# Mutational analysis of a minibinder against a Chthonomonas response regulator receiver domain

The starting design is a helical minibinder of 76 residues that rests its first two helices and nearby loops against the target, a response regulator receiver domain from Chthonomonas. All structures and outcomes described here are computed predictions, not laboratory measurements.

Target sequence: MNPSSTPTVLIVNPDLLSSSRLESALKSLGWSVITARTQDEALARLHHLTPTLVLINFNIEGLQPLVITERAKSLHPSIKVLGFVSHTRLSEMRPKAQIAGCDKLVANSALQERLPQILAGLFPKRAALKNAK

Starting binder sequence: SSDEEIRTLLKKFAEALKTQPPYIYESLLKQFYQFGKEFPGVDENPEFKRRYDKLLKEIKRKVKEERKRRKRLGLN

The predicted pose of the binder on its target:
Amino acid sequence: MNPSSTPTVLIVNPDLLSSSRLESALKSLGWSVITARTQDEALARLHHLTPTLVLINFNIEGLQPLVITERAKSLHPSIKVLGFVSHTRLSEMRPKAQIAGCDKLVANSALQERLPQILAGLFPKRAALKNAK
Amino acid sequence: SSDEEIRTLLKKFAEALKTQPPYIYESLLKQFYQFGKEFPGVDENPEFKRRYDKLLKEIKRKVKEERKRRKRLGLN
Repeated sequence: MNPSSTPTVLIVNPDLLSSSRLESALKSLGWSVITARTQDEALARLHHLTPTLVLINFNIEGLQPLVITERAKSLHPSIKVLGFVSHTRLSEMRPKAQIAGCDKLVANSALQERLPQILAGLFPKRAALKNAK
Repeated sequence: SSDEEIRTLLKKFAEALKTQPPYIYESLLKQFYQFGKEFPGVDENPEFKRRYDKLLKEIKRKVKEERKRRKRLGLN
């Protein structure tokens, strides 16, 4: 995918309220958004497309976010995976996420407050191109 | 606006109930109550309240049906 083209994010999140808010925030930052609300839906999406970013809820029943992360990296090693989780579970989950190939795991509040900065950290080449212009 | 977000969420919950597998329904019910709590505008607009109450009743019914199905099949 061309770095100057519209990037695609796959949001994997069963929580409809937070998913709707993330979708709006990412669209306002220039992302094309695709959603998956279940494990099977997420795996099917990854089988059929190569998003630039996979954004996964690590703090909810009915998902296996480590499995989804491993699958994404196995199918498309260039995909970045950003996870989010409650503050209270961050220390526990961060080493597990790292082993699975997750590029960054953040607290829910950090995602809400610092999404542009988090994305700039994951895609420094894109951020550098924007700043140079 | 808050009203546009409420309309979007009512739509998304209705669609999820139709398309998602039954094991999600209890989670969906919890989320739907939280949605109502976070948006007082649901109770303040009669159209939103009517749609919310109708959908809540439908979600509750599907949760009950799924619980009964699991019991008949020995799934807990």

On binder helix 1, L9 and F13 lie against target L17 and L16, respectively. Binder E5 forms a salt bridge with target R21, while binder K12 runs along target S20 and pairs with E23. On helix 2, Q31 hydrogen-bonds to the target backbone at P14 and L16, and binder E38 also pairs with target R21. In the loops, binder P21 meets target T38 and binder F39 meets target L17.

Each variant is made from, and compared with, the working design, meaning the best design up to that point.

## 1. Q to D at position 20

Mutating Q to D at position 20 is predicted to be beneficial. In this binder loop, Q20 only grazes target R37 and T38, whereas D20 forms a salt bridge with R37. Firmer engagement of that arginine probably explains the gain, and the variant becomes the working design.

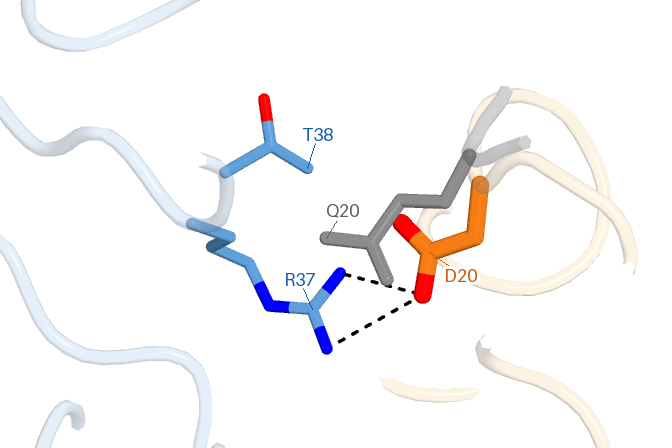
Q to D at position 20, with the old side chain in gray, the new one in orange, and target R37 and T38 in blue. The close-ups each come from a single predicted structure, whose polar contacts are dashed; the description keeps to bonds found in a majority of the models.

## 2. A to W at position 16

With A to W at position 16, predicted affinity is far lower. The small A16 on helix 1 sits in light contact with target L16 and R37, and the tryptophan variant cannot be placed reliably on the target. There is probably no room for an indole ring here, and A16 stays.

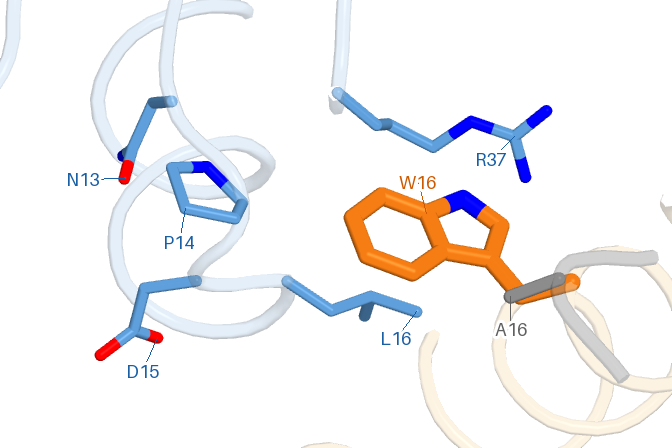
A to W at position 16, with target N13, P14, D15, L16 and R37.

## 3. L to T at position 9

The variant with L to T at position 9 scores below the working design. Binder L9 nestles against target L17, which T9 scarcely reaches. The shorter, more polar threonine seems a poorer match for this hydrophobic surface, and the mutation is dropped.

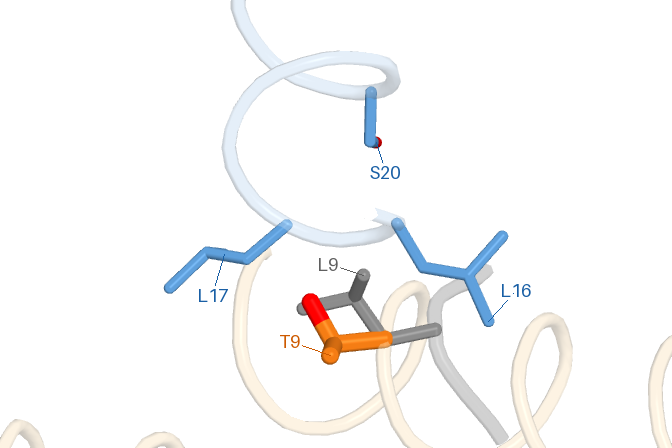
L to T at position 9, with target L16, L17 and S20.

## 4. F to L at position 39

Predicted affinity is higher with F to L at position 39. The binder's loop residue F39 lies against target L17, while L39 only brushes target L17 and R21. These lighter contacts do not explain the gain, although a smaller side chain may let its neighbours settle more comfortably. L39 joins D20 in the working design.

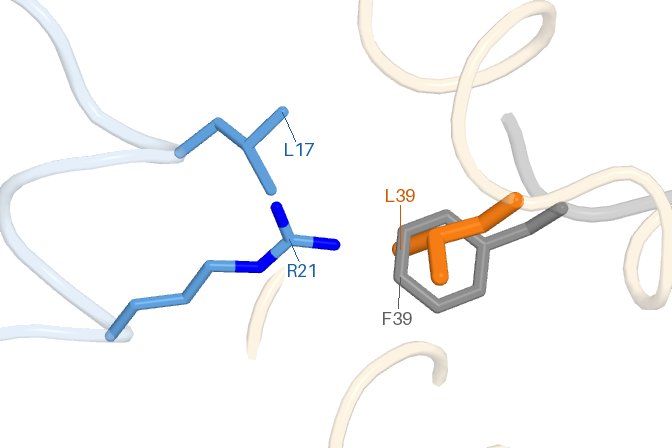
F to L at position 39, with target L17 and R21.

## 5. E to D at position 38

Changing E to D at position 38 is predicted to be deleterious. Both side chains contact target L17 from helix 2, but only E38 makes the salt bridge with target R21. Aspartate keeps the charge yet is a methylene shorter, which suggests that reach matters too. E38 is retained.

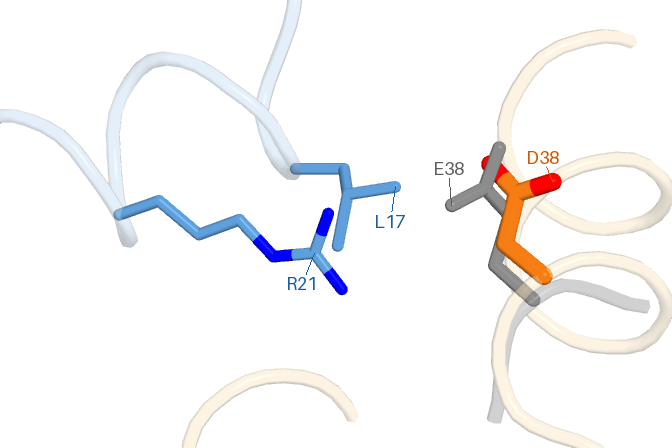
E to D at position 38, with target L17 and R21.

## 6. F to Y at position 32

The mutation F to Y at position 32 is predicted to be neutral. Neither ring makes lasting contact with the target from this site on helix 2, so the added hydroxyl has no evident partner there. The working design keeps F32.

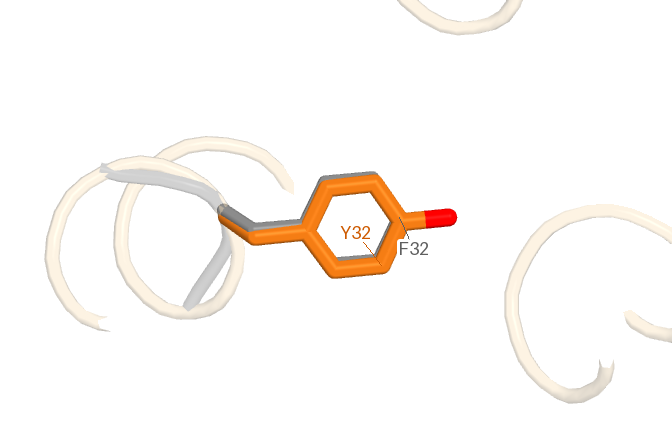
F to Y at position 32, with the old binder superposed on the new pose and no target residue near enough to draw.

## 7. D to G at position 20 and I to M at position 24

A variant combining D to G at position 20 with I to M at position 24 scores above the working design. The salt bridge from binder D20 to target R37 gives way to a hydrogen bond from the G20 backbone. On helix 2, I24 skims only target T38, whereas M24 lightly touches target P14, R37 and T38. Binder A16 also comes to rest against R37.

Glycine's backbone freedom may let the loop engage the arginine more snugly, and the flexible methionine may help fill the adjoining space. Neither mutation is tested alone, so the gain cannot be assigned to either. Both are carried forward with L39.

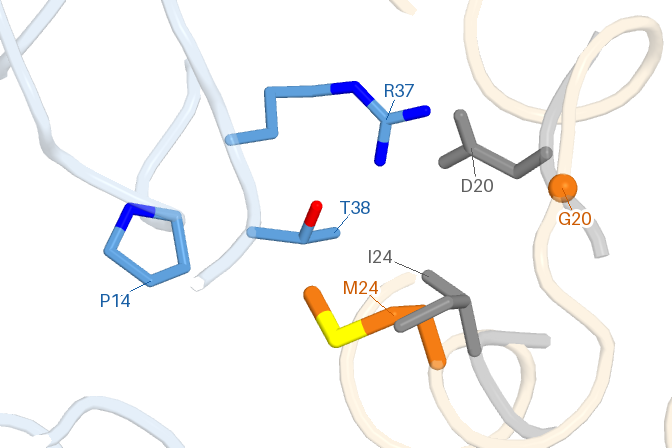
D to G at position 20 and I to M at position 24, with target P14, R37 and T38.

## 8. L to R at position 28

Mutating L to R at position 28 is predicted to be strongly deleterious. On helix 2, L28 makes only glancing contact with target L16, while R28 presses against it and hydrogen-bonds to the target backbone at P14. However, binder A16 and G20 lose their hold on target R37, and binder K12 ends up near that like-charged arginine. The disruption appears to outweigh the new contacts, and L28 stays.

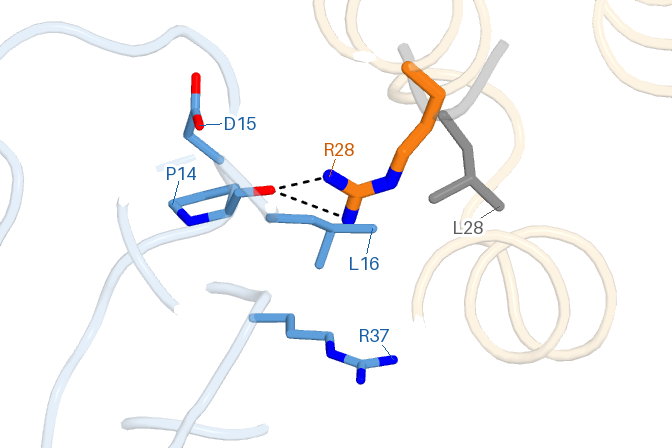
L to R at position 28, with target P14, D15, L16 and R37.

## 9. K to E at position 68

Predicted affinity is essentially unchanged by K to E at position 68. This site on helix 4 has no persistent target contact with either residue, which probably explains why a charge reversal is tolerated. The mutation is not adopted.

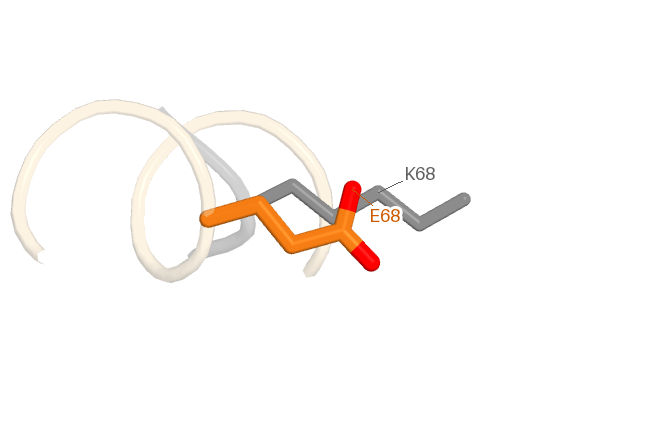
K to E at position 68, with no target residue close enough to show.

## 10. Q to A at position 34

With Q to A at position 34, the variant scores about level with the working design. Although helix 2 contributes to the interface, neither Q34 nor A34 steadily engages the target, so trimming the side chain seems to cost little. Q34 remains.

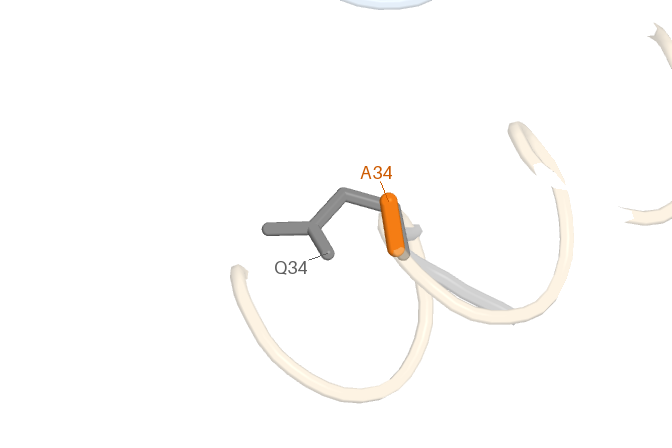
Q to A at position 34, with no target residue within drawing range.

## 11. L to Y at position 9

The variant carrying L to Y at position 9 scores far below the working design. Y9 keeps leucine's contact with target L17 and adds target S20, while binder F13 gains contact with L17. The contacts alone do not account for the loss; the large, rigid ring may fit the site less well than leucine does. L9 is kept.

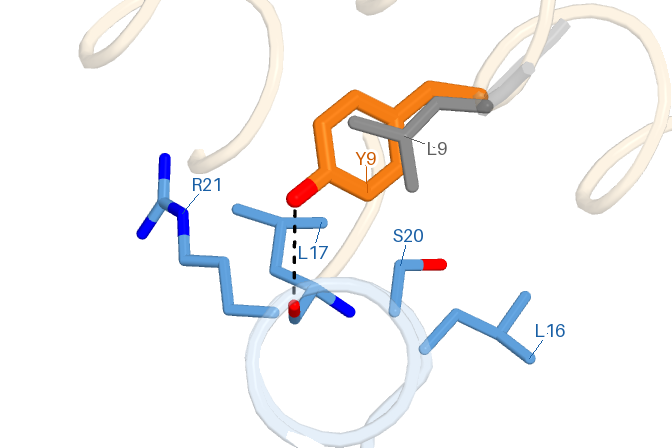
L to Y at position 9, with target L16, L17, S20 and R21.

## 12. E to D at position 15

Changing E to D at position 15 is predicted to be neutral. Neither acid holds a target contact from this part of helix 1, so shortening the side chain breaks no salt bridge to the target, unlike at binder position 38. The working design is unchanged.

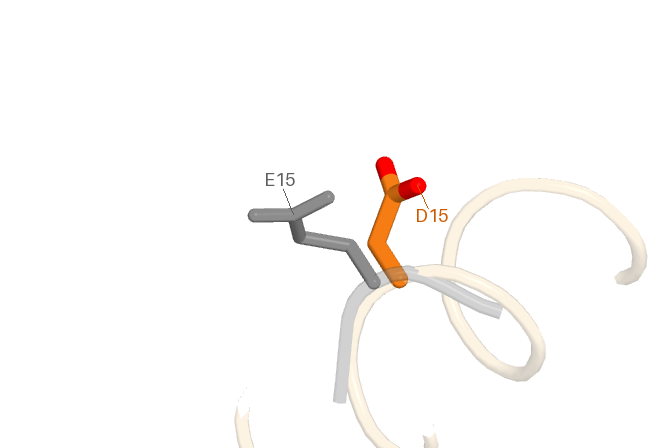
E to D at position 15, with no target residue near enough to appear.

## 13. L to D at position 9

Predicted affinity is much lower with L to D at position 9. Whereas binder L9 sits against target L17, the aspartate variant has no dependable docking arrangement. Burying a carboxylate beside a leucine would strip away its water without offering a polar partner, a likely reason for the result. The variant is discarded.

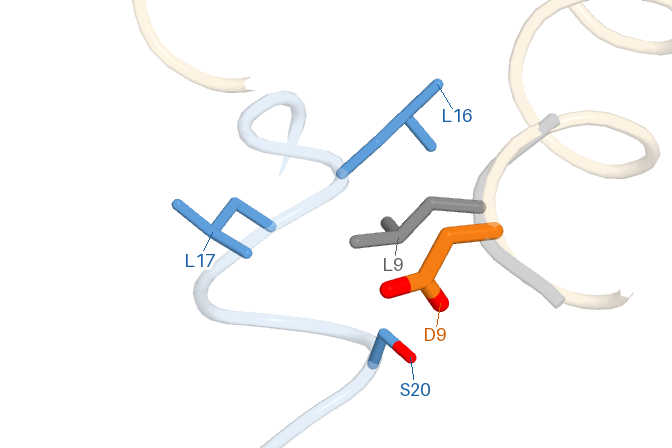
L to D at position 9, with the variant superposed on the earlier design's pose beside target L16, L17 and S20.

## 14. K to Q at position 12

The mutation K to Q at position 12 is predicted to be deleterious. Binder K12 lies along target S20 and forms a salt bridge with target E23, but the uncharged Q12 merely grazes target L16 and S20. A new contact between binder L9 and target L16 apparently fails to compensate, and K12 stays.

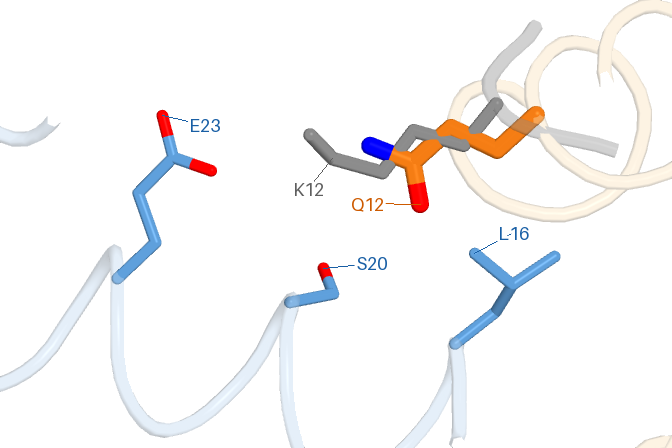
K to Q at position 12, with target L16, S20 and E23.

## 15. F to Y at position 13

With F to Y at position 13, predicted affinity is lower. Both rings lie against target L16, so the contacts offer no clear explanation. The hydroxyl may be poorly accommodated in nonpolar surroundings. F13 is retained.

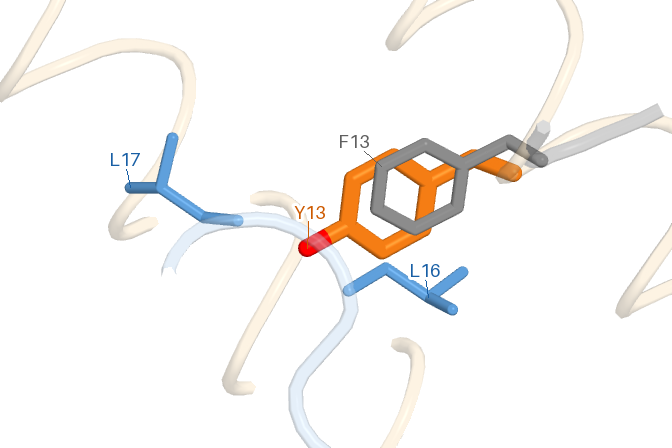
F to Y at position 13, with target L16 and L17.

## 16. K to F at position 12

Mutating K to F at position 12 gives a variant that scores far below the working design. F12 preserves contact with target S20, which binder L9 now also meets, but the salt bridge to target E23 is gone. Both replacements for K12 lose this pairing, suggesting that the charge matters, and aromatic bulk at a polar site may add to the penalty. K12 is kept.

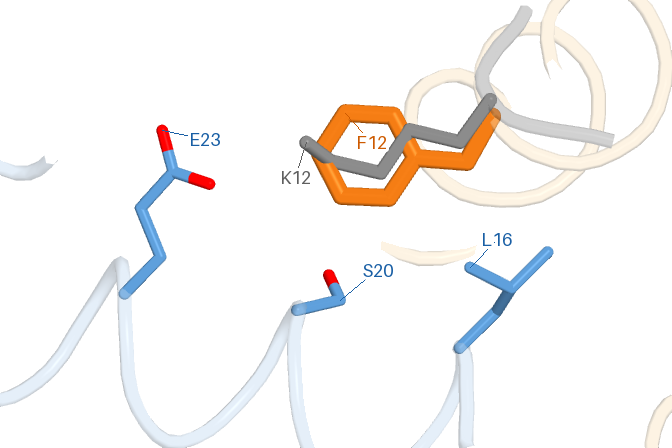
K to F at position 12, with target L16, S20 and E23.

## 17. E to F at position 38

Changing E to F at position 38 lowers predicted affinity. F38 still rests on target L17 but cannot replace the salt bridge to target R21. As with aspartate, contact with L17 alone appears insufficient, and E38 remains.

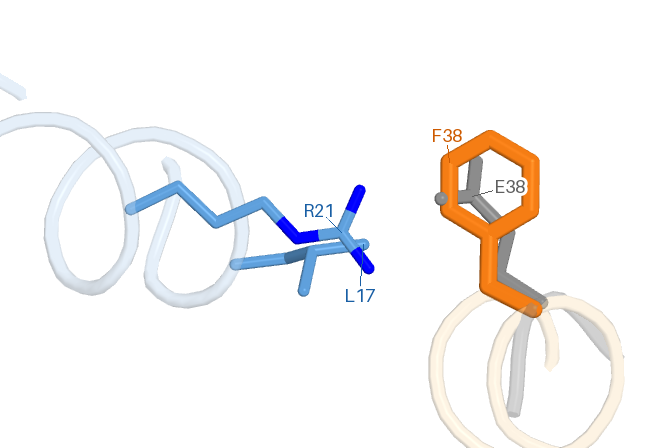
E to F at position 38, with target L17 and R21.

## 18. L to I at position 9

The variant with L to I at position 9 scores below the working design. Both isomers contact target L17, so no lost partner explains the difference. Taken with the threonine, tyrosine and aspartate variants, this suggests that the site depends on leucine's shape as well as its hydrophobicity. Isoleucine branches closer to the backbone and is also somewhat less suited to a helix. L9 stays.

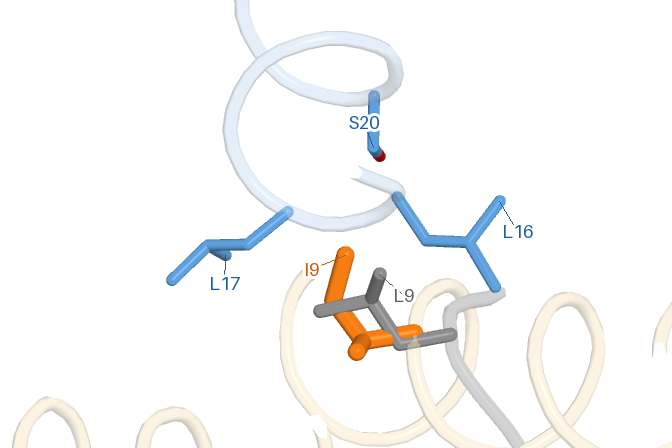
L to I at position 9, with target L16, L17 and S20.

## The final design and the target's preferences

The best design overall is variant 7, which differs from the start by Q to G at position 20, I to M at position 24 and F to L at position 39. Its predicted affinity is far higher than that of the starting design, and its interface is modelled with confidence.

Final binder sequence: SSDEEIRTLLKKFAEALKTGPPYMYESLLKQFYQFGKELPGVDENPEFKRRYDKLLKEIKRKVKEERKRRKRLGLN

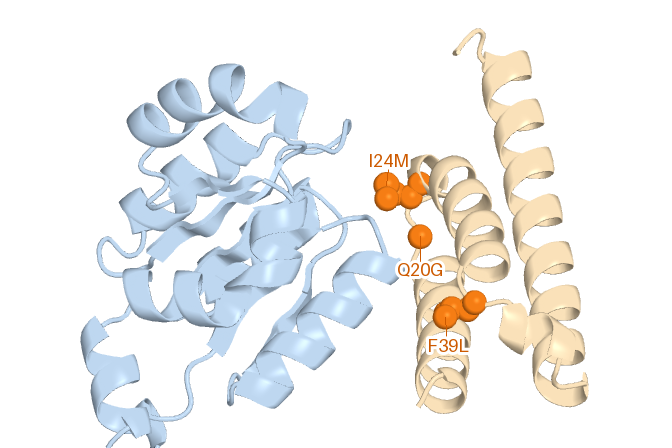
The whole final complex, with the target in pale blue, the binder in pale orange and the side chains that differ from the start as orange spheres.

The predictions favor a closely fitted hydrophobic centre, with binder L9 against target L17 and binder F13 against target L16. Around it, they favor long, complementary charged side chains: binder K12 for target E23 and binder E38 for target R21. Binder E5 also pairs with R21, and binder Q31 contacts target D15 while hydrogen-bonding to the backbone of P14 and L16, although neither binder position is varied.

At the target's loop, the favored arrangement holds R37 with a small binder A16 and hydrogen bonds from binder T19 and the G20 backbone, while binder P21 meets target T38. In the binder, G20 and M24 are supported as a pair, and leucine is preferred to phenylalanine at position 39. The mutations tried at binder positions 15, 32, 34 and 68 make little difference.

The predictions disfavor tryptophan at binder position 16, arginine at 28, tyrosine at 13, every tested replacement of L9, and loss of the salt bridges from positions 12 and 38. Overall, they favor preserving the fit around target L16, L17 and R37 over adding contacts with bulkier side chains.